# Nanobody design against a PVC group acyl carrier protein

Target, an acyl carrier protein from the PVC group: MATSEEVFEKVQETLVDALGVDDDEVTREATLIGDLGAESIDFLDIIFRLEKNFDIKIPRGELFPENLAAADSGFVEDGVVTDKGIAELRARMPHADVDSFADDPKVENIQELFTVDMICKFLESKVNG

Starting nanobody, numbered sequentially along the chain: QVQLQESGGGLVQAGGSLRLSCAASGSTGVIATMGWYRQAPGKQRELVAHSDMFGNTKYADSVKGRFTISRDNAKNTVYLQMNSLKPEDTAVYYCNAESYSPERGKQDYWGQGTQVTVSS

Predicted complex (target, then binder):
């Protein structure tokens, strides 16, 4: 059974290697895009590295859901994530802080749900479950 | 390897519309970004529009409100709906895909291009 600290340390090492950031930039609160500079392609590299480092499989879309900001999804209206969109986020991202996002659900902020903490919680569930 | 096959180019009168398609095939891995670039004679290739795997889109300022990118991930296909075409939209349009696989890492792929000509 992996501790929260053991998972964090492995995630931190993974993100340093994948993104070329310093280890002190990788805090639990850090967002992958805004704080750590990840691009779309980096998310795929991160998934592969996490699979290797934790010896697990991460099915496509399970850690980082795709098409959350897609036009014509019904999840976004006038730059705001709808109640339907919030329900979908909760279902697809049980480890993200959707409650805090829902207080001001601007679509421009939706990918700030991809935090180091969210990754850690996903992995703790995956490896300890 | 990934192959990109464009279609939908041609000659159209100013004010008209065209729809470009690009299908990715082969050992695609996971495609993070698909998009369209264009190059007019004597000019550098420029971004027209792209769509990433999260659904974010980006457009060149010159095409905003006239062009719409859409993506069918099940078919690994991207579309560009071009409305209110102008002679300055005349160019070769290239499909681009960024993909990832464990074996090859990050890879960029380009189509051979399709000519769009807008006459006045």
């Amino acid at each position: 059974m992996a501790t929260s600290e053991e998972v964090f340390e492995k995630v931190q090492e993974t993100l340093v290697d994948a993104l070329g950031v310093d280890d002190d930039e990788v805090t639990r609160e850090a967002t992958l895009i805004g704080d750590l500079g990840a691009e779309s392609i980096d998310f795929l590299d991160i998934i592969f590295r996490l699979e290797k480092n934790f010896d697990i499989k991460i099915p496509r879309g399970e850690l980082f859901p795709e098409n959350l900001a897609a036009a014509d999804s019904g999840f976004v209206e006038d730059g705001v994530v709808t109640d339907k969109g919030i329900a979908e986020l909760r279902a697809r991202m049980p480890h993200a802080d959707v409650d805090s996002f829902a207080d001001d659900p601007k679509v421009e902020n939706i990918q700030e749900l991809f935090t180091v903490d969210m990754i850690c919680k996903f992995l703790e569930s995956k490896v300890n479950g | 390897q990934v192959q990109l096959q464009e279609s939908g180019g041609g000659l159209v009168q100013a004010g008209g519309s065209l729809r470009l398609s690009c299908a990715a095939s082969g050992s695609t891995g996971v495609i993070a970004t698909m998009g369209w670039y264009r190059q007019a004679p004597g000019k550098q290739r420029e971004l027209v529009a792209h769509s990433d795997m999260f659904g974010n889109t980006k457009y060149a300022d010159s095409v905003k409100g006239r062009f719409t990118i859409s993506r069918d991930n099940a078919k690994n296909t991207v579309y560009l709906q071009m409305n209110s075409l102008k002679p300055e939209d005349t160019a070769v349009y290239y499909c681009n895909a960024e993909s990832y696989s464990p074996e090859r890492g990050k890879q960029d792929y380009w189509g051979q291009g399709t000519q769009v000509t807008v006459s006045s």

All structures and binding effects here are model predictions, and experiments might show something different.

## CDR2 and the flanking loops

Round 1 changes binder Met53 to Ile. The methionine rests against target Leu44, and its backbone hydrogen-bonds to that of target Asn67. With this substitution in place, the binder is predicted to bind less well, so the starting design remains the reference. Ile53 touches target Glu66 instead, and the neighbouring binder Phe54 loses its backbone bonds to target Leu68 and Ala69. A side chain that branches close to the backbone probably disturbs the pairing of the two loops.

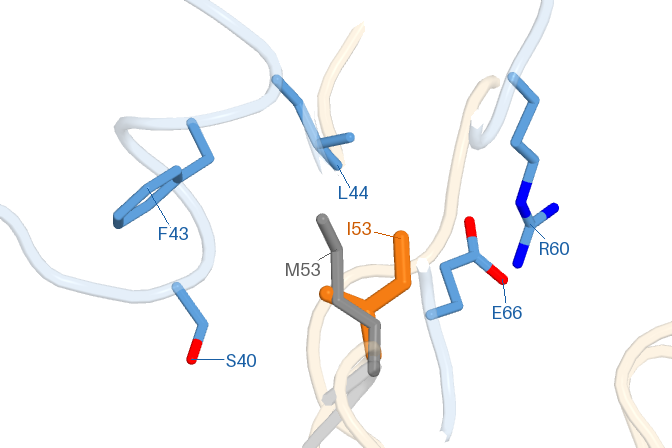
Met53 to Ile near target Leu44 and Glu66, with the old side chain in gray, the new one in orange and target residues in blue. These views use one predicted model apiece and draw its polar contacts as dashes; only those that persist from model to model count as bonds in the text.

Round 2 changes binder Ile31 to Leu and Phe54 to Leu. Ile31 has no lasting target contact, whereas Phe54 sits among target Phe43, Phe64 and Phe114 and bonds through its backbone to target Asn67, Leu68 and Ala69. The predicted effect on binding is strongly negative. The model cannot place this variant reliably. Losing the ring from an aromatic cluster is the likelier cause, although the pair does not separate the two changes.

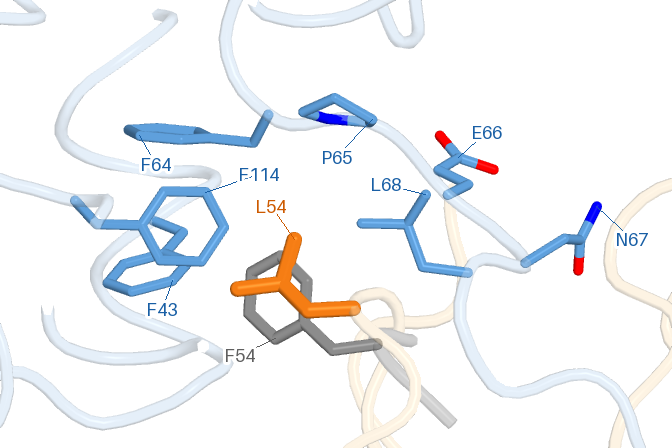
Phe54 to Leu, with target Phe43, Phe64 and Phe114.

Round 3 changes binder Phe54 to Met and Tyr100 to Phe. Phe54 occupies the aromatic cluster, while Tyr100, in CDR3, lies across target Leu44, Asp45 and Phe48 and hydrogen-bonds to Asp45. Swapped into the reference, the pair impairs predicted binding. Phe100 keeps the same neighbours without the hydrogen bond, and binder Lys106 gains a salt bridge to target Asp45. Met54 reaches only Phe114 of the target's cluster, suggesting that a flexible chain fills this space less well than a ring.

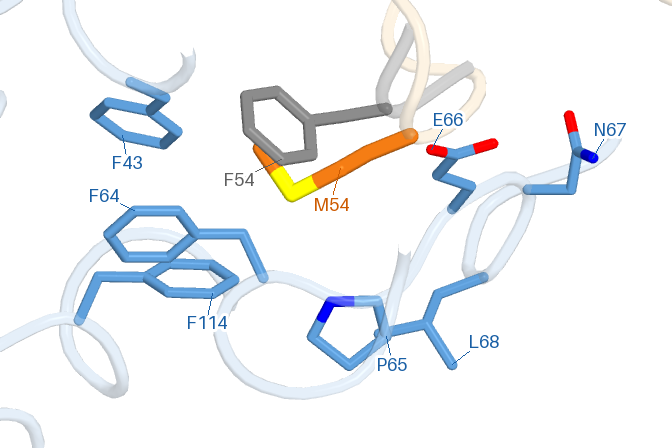
Phe54 to Met, with target Phe43, Phe64, Leu68 and Phe114.

Round 4 changes binder Phe54, in the cluster, to Ile, and Gly55, which grazes target Asn67, Ala69 and Ala70, to Leu. The variant's affinity is estimated to be lower than that of the reference. Leu55 meets target Leu68 and Ala69, but Ile54 misses target Phe64, and the backbone bonds from binder positions 53 and 54 disappear. The added hydrophobic contact apparently cannot make up for them.

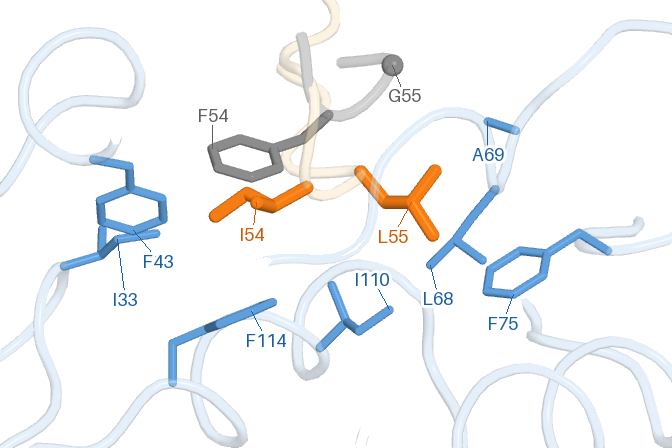
Phe54 to Ile and Gly55 to Leu, with target Phe43, Leu68, Ala69 and Phe114.

Round 5 changes binder Phe54 to Gln and Lys106 to Arg. Phe54 contacts the target's phenylalanines; Lys106 leans on target Ile41 and forms a salt bridge with target Asp42. With both in place, the binder is expected to bind much more weakly, and no dependable complex emerges. Arginine preserves the charge, so suspicion falls mainly on the polar amide introduced at a hydrophobic site.

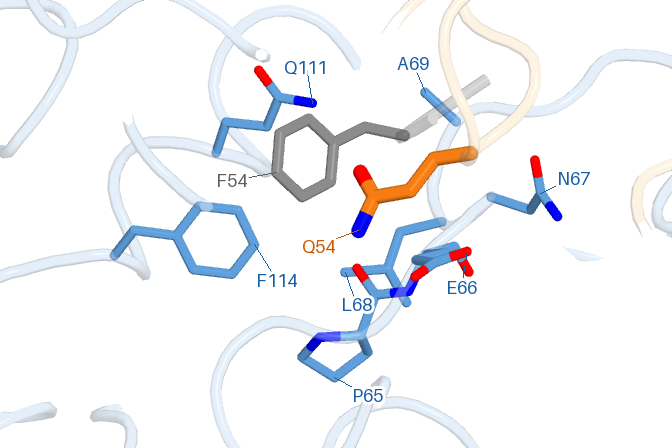
Phe54 to Gln, overlaid on the reference's pose, with target Asn67, Leu68 and Phe114.

Round 6 changes binder Ala32, which sits against target Ser40 and Ile41, to Pro, and Phe54 of the aromatic cluster to Asn. The computed effect on binding is severely negative, and the binder's position is uncertain. Asparagine is short and polar for this site, and proline could distort CDR1; either or both may be responsible.

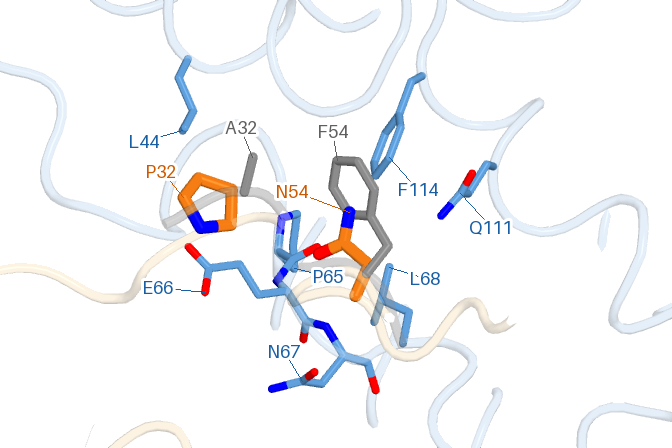
Ala32 to Pro and Phe54 to Asn, overlaid on the reference's pose, with target Leu44, Asn67 and Phe114.

Round 7 changes binder Gly55 to Tyr and Ser99 to Lys. Gly55 lies lightly against the target loop around Asn67, and Ser99 just reaches target Ile41. Introduced into the reference, these substitutions weaken modelled binding. Tyr55 spreads over target Glu66, Asn67, Ala69 and Ala70 and hydrogen-bonds to Asn67, while Lys99 finds no stable partner. As in round 4, backbone bonds from binder positions 53 and 54 are lost, so bulk at position 55 may interfere with the loop pairing.

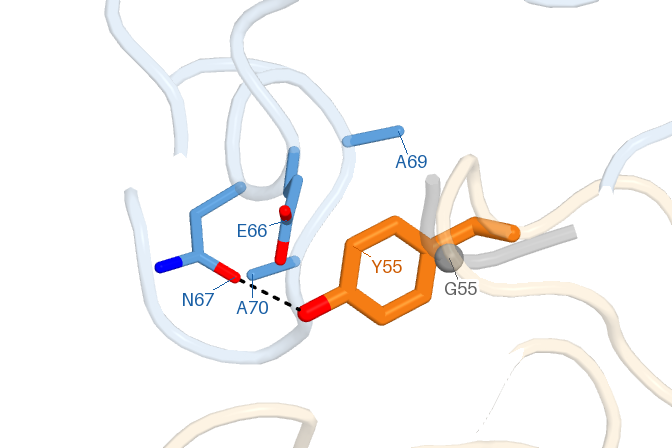
Gly55 to Tyr, with target Glu66, Asn67, Ala69 and Ala70.

## Around target Ser40 and Ile41

Round 8 changes binder Thr33 to Val and Tyr100 to Phe. Thr33 brushes target Ser40, and Tyr100 covers target Leu44, Asp45 and Phe48, with a hydrogen bond to Asp45. The variant's affinity is estimated to be higher than that of the reference, and it becomes the new reference.

Val33 and Phe100 keep their neighbours, and binder Asp52 settles against target Ser40. The hydrogen bond to target Asp45 goes, as does the backbone bond from binder Phe54 to target Leu68. Each substitution removes a hydroxyl, which may make these surfaces easier to bury, but the contacts do not clearly explain the gain, and neither change can take sole credit. The result does suggest that Met54 was the liability in round 3.

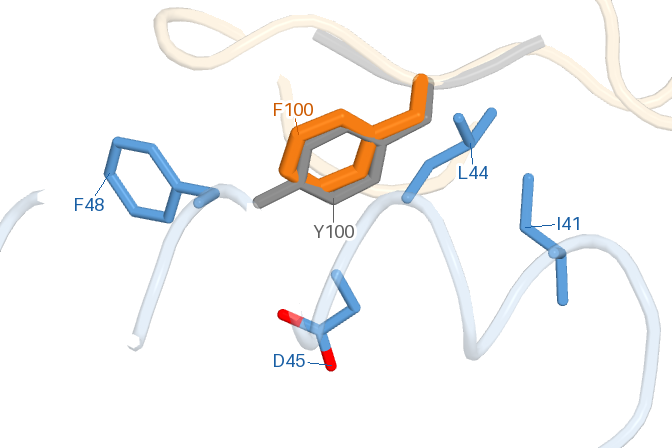
Tyr100 to Phe, with target Ile41, Leu44, Asp45 and Phe48.

Round 9 changes binder Asp52 to Ser and Ser99 to Asp. Asp52 hydrogen-bonds to target Ser40, and Ser99 is at the edge of target Ile41. With these in place, the binder is predicted to bind worse. Ser52 makes only glancing contact with Ser40, and Asp99 stays peripheral. Binder Met53 picks up target Arg60 and Glu66, while binder Phe54 loses target Gln111 and Phe114. The Asp52 bond may help hold CDR2 in position, though a new negative charge facing an acidic target could also cost something.

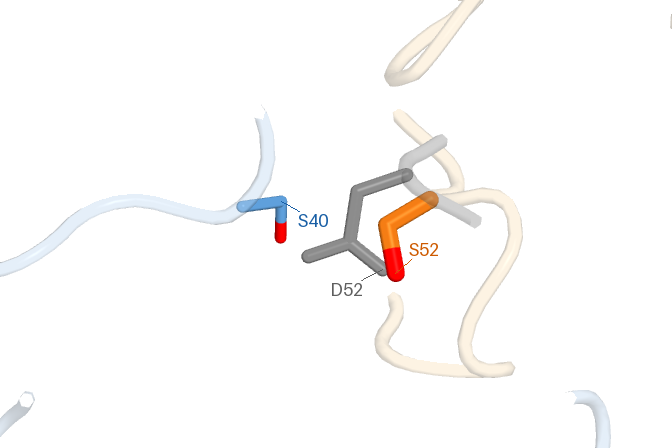
Asp52 to Ser, with target Ser40.

Round 10 changes only binder Ser99, still marginally in contact with target Ile41, to Ala. The predicted effect on binding is positive, and Ala99 joins Val33 and Phe100 in the reference. The contacts are unchanged and offer no explanation. A small nonpolar group may simply suit the surroundings of an isoleucine, which would fit the poorer results of the pairs containing Lys99 or Asp99.

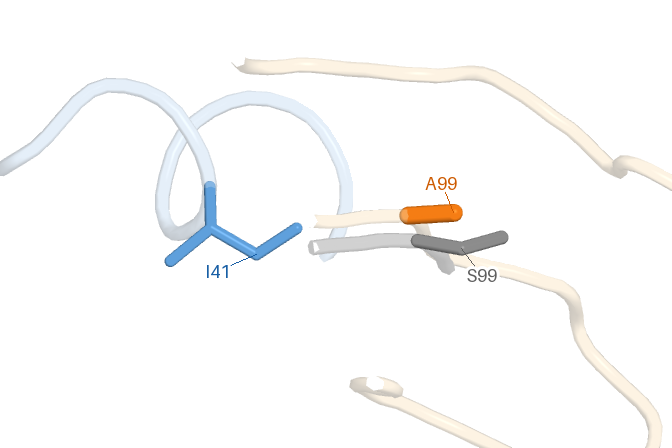
Ser99 to Ala, with target Ile41.

## The aromatic cluster

Round 11 changes binder Phe54 to Ile on its own. In the current reference, the ring contacts target Phe43, Phe64, Gln111 and Phe114. Swapped in, isoleucine sharply impairs predicted binding, and the model finds no trustworthy arrangement. Ile54 was still placed in round 4, with Leu55 and a different background, but both results suggest that hydrophobicity alone is insufficient here.

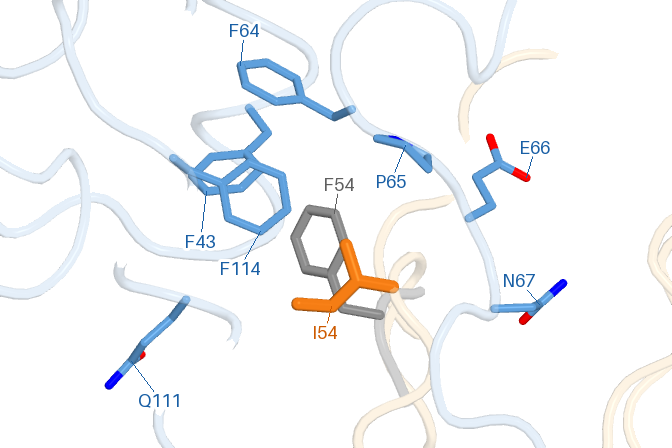
Phe54 to Ile, with target Phe43, Phe64, Gln111 and Phe114.

Round 12 changes binder Phe54, within the same cluster, to Tyr, and Glu98, which skims target Ile41, to Leu. The variant's affinity is estimated to fall below that of the reference. Leu98 makes firmer contact with Ile41. Tyr54 keeps target Phe43 and Phe64 but trades Gln111 and Phe114 for Ser40, Pro65 and Glu66, and binder Asn56 loses its hydrogen bond to target Gln111. The extra hydroxyl may force the ring into a less favorable position.

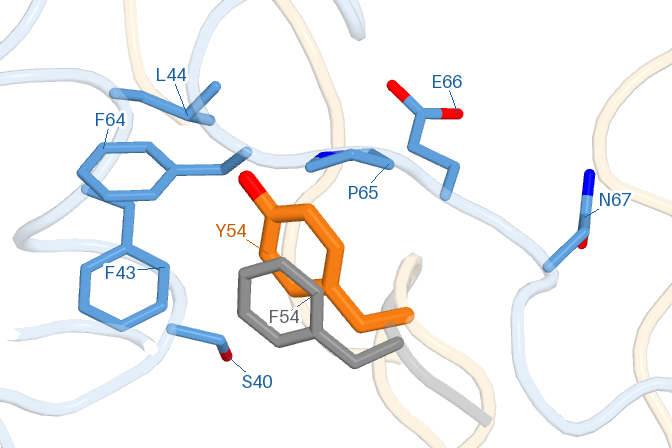
Phe54 to Tyr, with target Ser40, Phe43, Phe64, Pro65 and Glu66.

Round 13 changes binder Phe54 alone to Leu, again replacing the ring that lies among the target's phenylalanines. With leucine in place, the binder is expected to bind far worse, and its placement is unreliable. This substitution could therefore account for round 2 without any contribution from Leu31. The site seems to need the size and flat face of a phenyl ring.

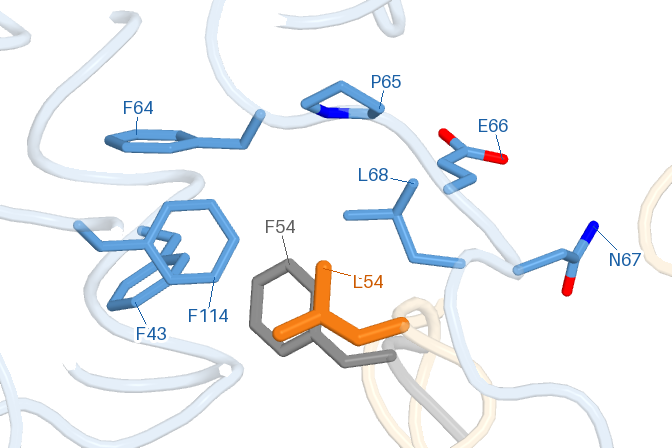
Phe54 to Leu, with target Phe43, Phe64 and Phe114.

## CDR3 and the helix around target Asp45

Round 14 changes binder Pro102 to Ile and Lys106 to Leu. Pro102 rests on target Phe48, while Lys106 lies along target Ile41 and Asp45, with salt bridges to Asp42 and Asp45. The modelled effect on binding is strongly negative, with no convincing complex. Leucine cannot pair with the aspartates, which is a plausible cause, but the part played by Ile102 is unresolved.

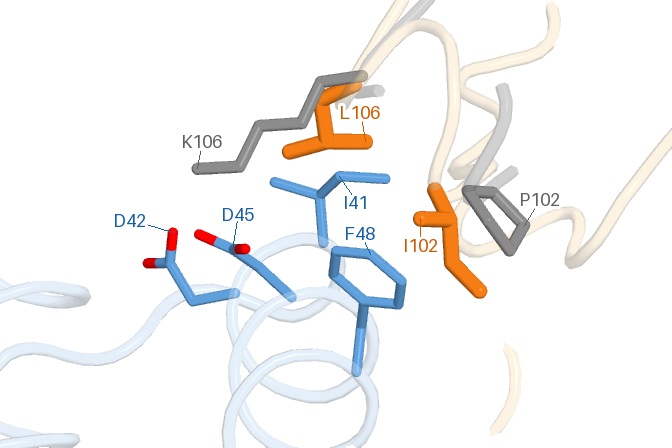
Pro102 to Ile and Lys106 to Leu, overlaid on the reference's pose, with target Ile41, Asp42, Asp45 and Phe48.

Round 15 changes binder Glu98, at the fringe of target Ile41, to His, and Phe100, which covers target Leu44, Asp45 and Phe48, to Pro. Placed in the reference, the pair greatly reduces predicted binding and leaves the binding geometry undetermined. Proline removes the broad ring and restricts the CDR3 backbone, so it is the stronger suspect.

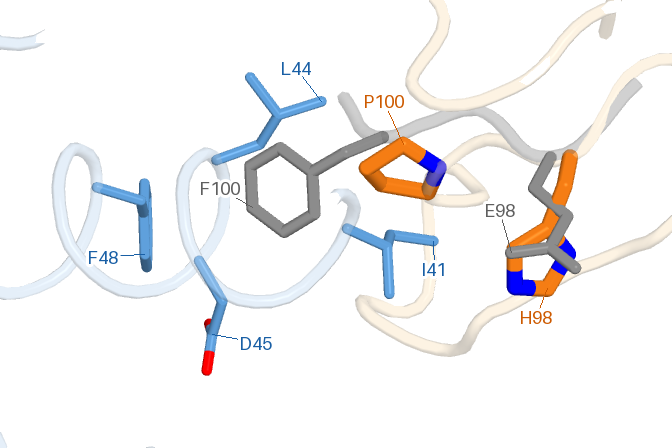
Glu98 to His and Phe100 to Pro, with target Ile41, Leu44, Asp45 and Phe48.

Round 16 changes binder Phe54 to Met and Phe100 to Asp, replacing the rings that contact the aromatic cluster and the helix, respectively. The variant's affinity is estimated to be far below that of the reference, and the model cannot settle on a complex. Met54 still allowed one in round 3, so Asp100 probably adds to the damage by putting a negative charge near target Asp45 and a hydrophobic patch.

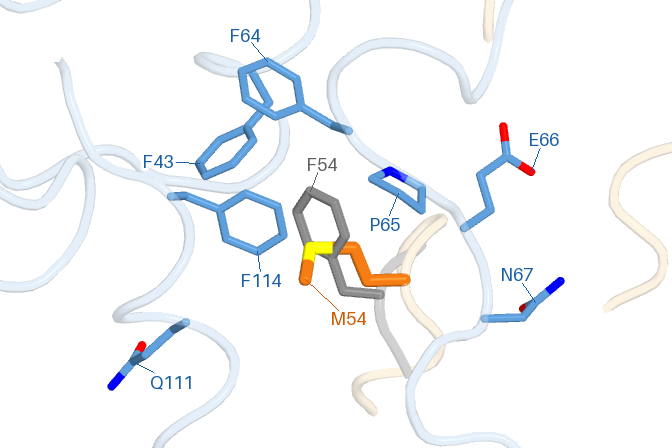
Phe54 to Met, with target Phe43, Phe64, Gln111 and Phe114.

## Around target Gln111

Round 17 changes binder Phe54 to Gly and Asn56 to Asp. Phe54 fills the cluster, and Asn56 hydrogen-bonds to target Gln111. With these in place, the binder is predicted to bind much less well and has no well-defined position. Glycine would leave the cluster empty, which may be explanation enough; the effect of Asp56 cannot be separated.

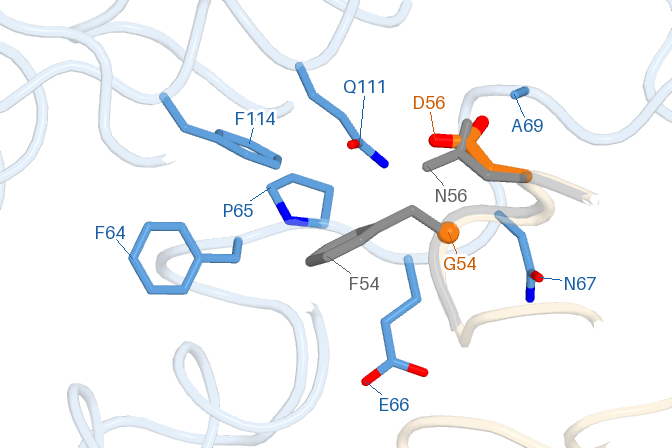
Phe54 to Gly and Asn56 to Asp, overlaid on the reference's pose, with target Phe64, Ala69, Gln111 and Phe114.

Round 18 changes binder Asn56 to Phe and Pro102 to Arg. Asn56 supplies the hydrogen bond to target Gln111, and Pro102 contacts target Phe48. The predicted effect on binding is strongly positive, and both substitutions enter the reference.

Phe56 gives up the hydrogen bond and lies against target Ala69, Ile110 and Gln111. Arg102 keeps Phe48 and adds a salt bridge to target Glu51. Binder Phe54 regains its backbone bond to target Leu68 but leaves Gln111, and binder Lys106 loses its salt bridge to target Asp45. The interface apparently benefits from extending at both ends, with hydrophobic burial at one and charge pairing at the other, though the share of each is unknown.

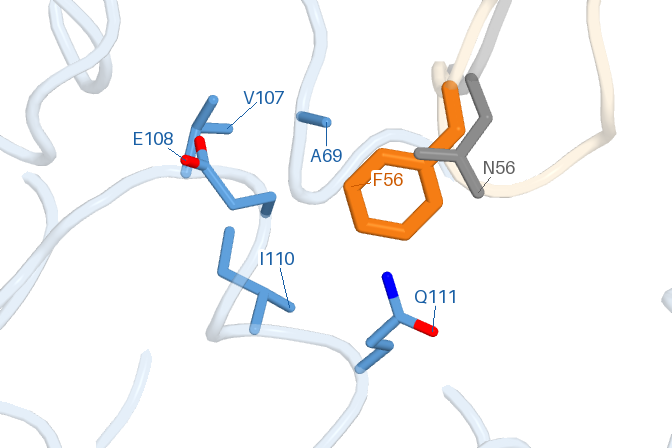
Asn56 to Phe, with target Ala69, Ile110 and Gln111.

## The whole interface

The round 18 design is the best overall, with a confidently modelled interface and far better predicted binding than the start. It carries Thr33 to Val, Asn56 to Phe, Ser99 to Ala, Tyr100 to Phe and Pro102 to Arg.

Final sequence: QVQLQESGGGLVQAGGSLRLSCAASGSTGVIAVMGWYRQAPGKQRELVAHSDMFGFTKYADSVKGRFTISRDNAKNTVYLQMNSLKPEDTAVYYCNAEAFSRERGKQDYWGQGTQVTVSS

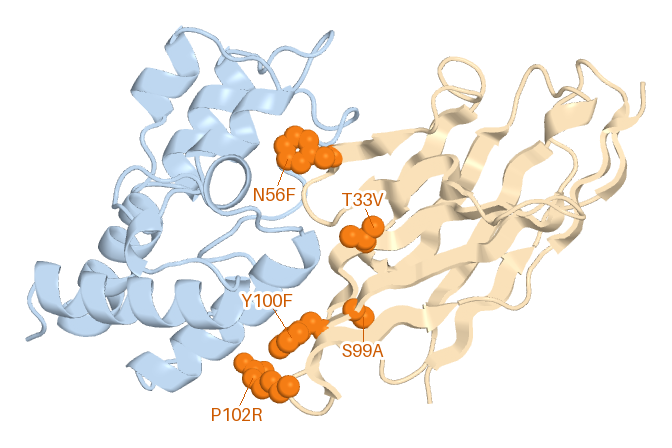
The final complex, with the target in pale blue, the binder in pale orange and the side chains that differ from the start as orange spheres.

On CDR2, the predictions favor phenylalanine at binder position 54, set among target Phe43, Phe64 and Phe114. Every design that replaces it fares worse, even with tyrosine. Around it, they favor Asp52 for bonding to target Ser40, Met53 against target Leu44, and a glycine at 55 that leaves room for backbone pairing with the target's Asn67 to Ala69 loop. The best design also places a large hydrophobic side chain at 56, against target Ala69 and Ile110.

On CDR3, they favor an aromatic ring at binder position 100 over target Leu44 and Phe48, a small nonpolar residue at 99, and positive charges at 102 and 106 facing target Glu51 and Asp42. Apart from position 99, the support here comes from paired substitutions and is less specific. The changes to avoid, on these predictions, are replacing Phe54, branching at 53, bulk at 55, charge at 99, proline or an acid at 100, and loss of the charge at 106.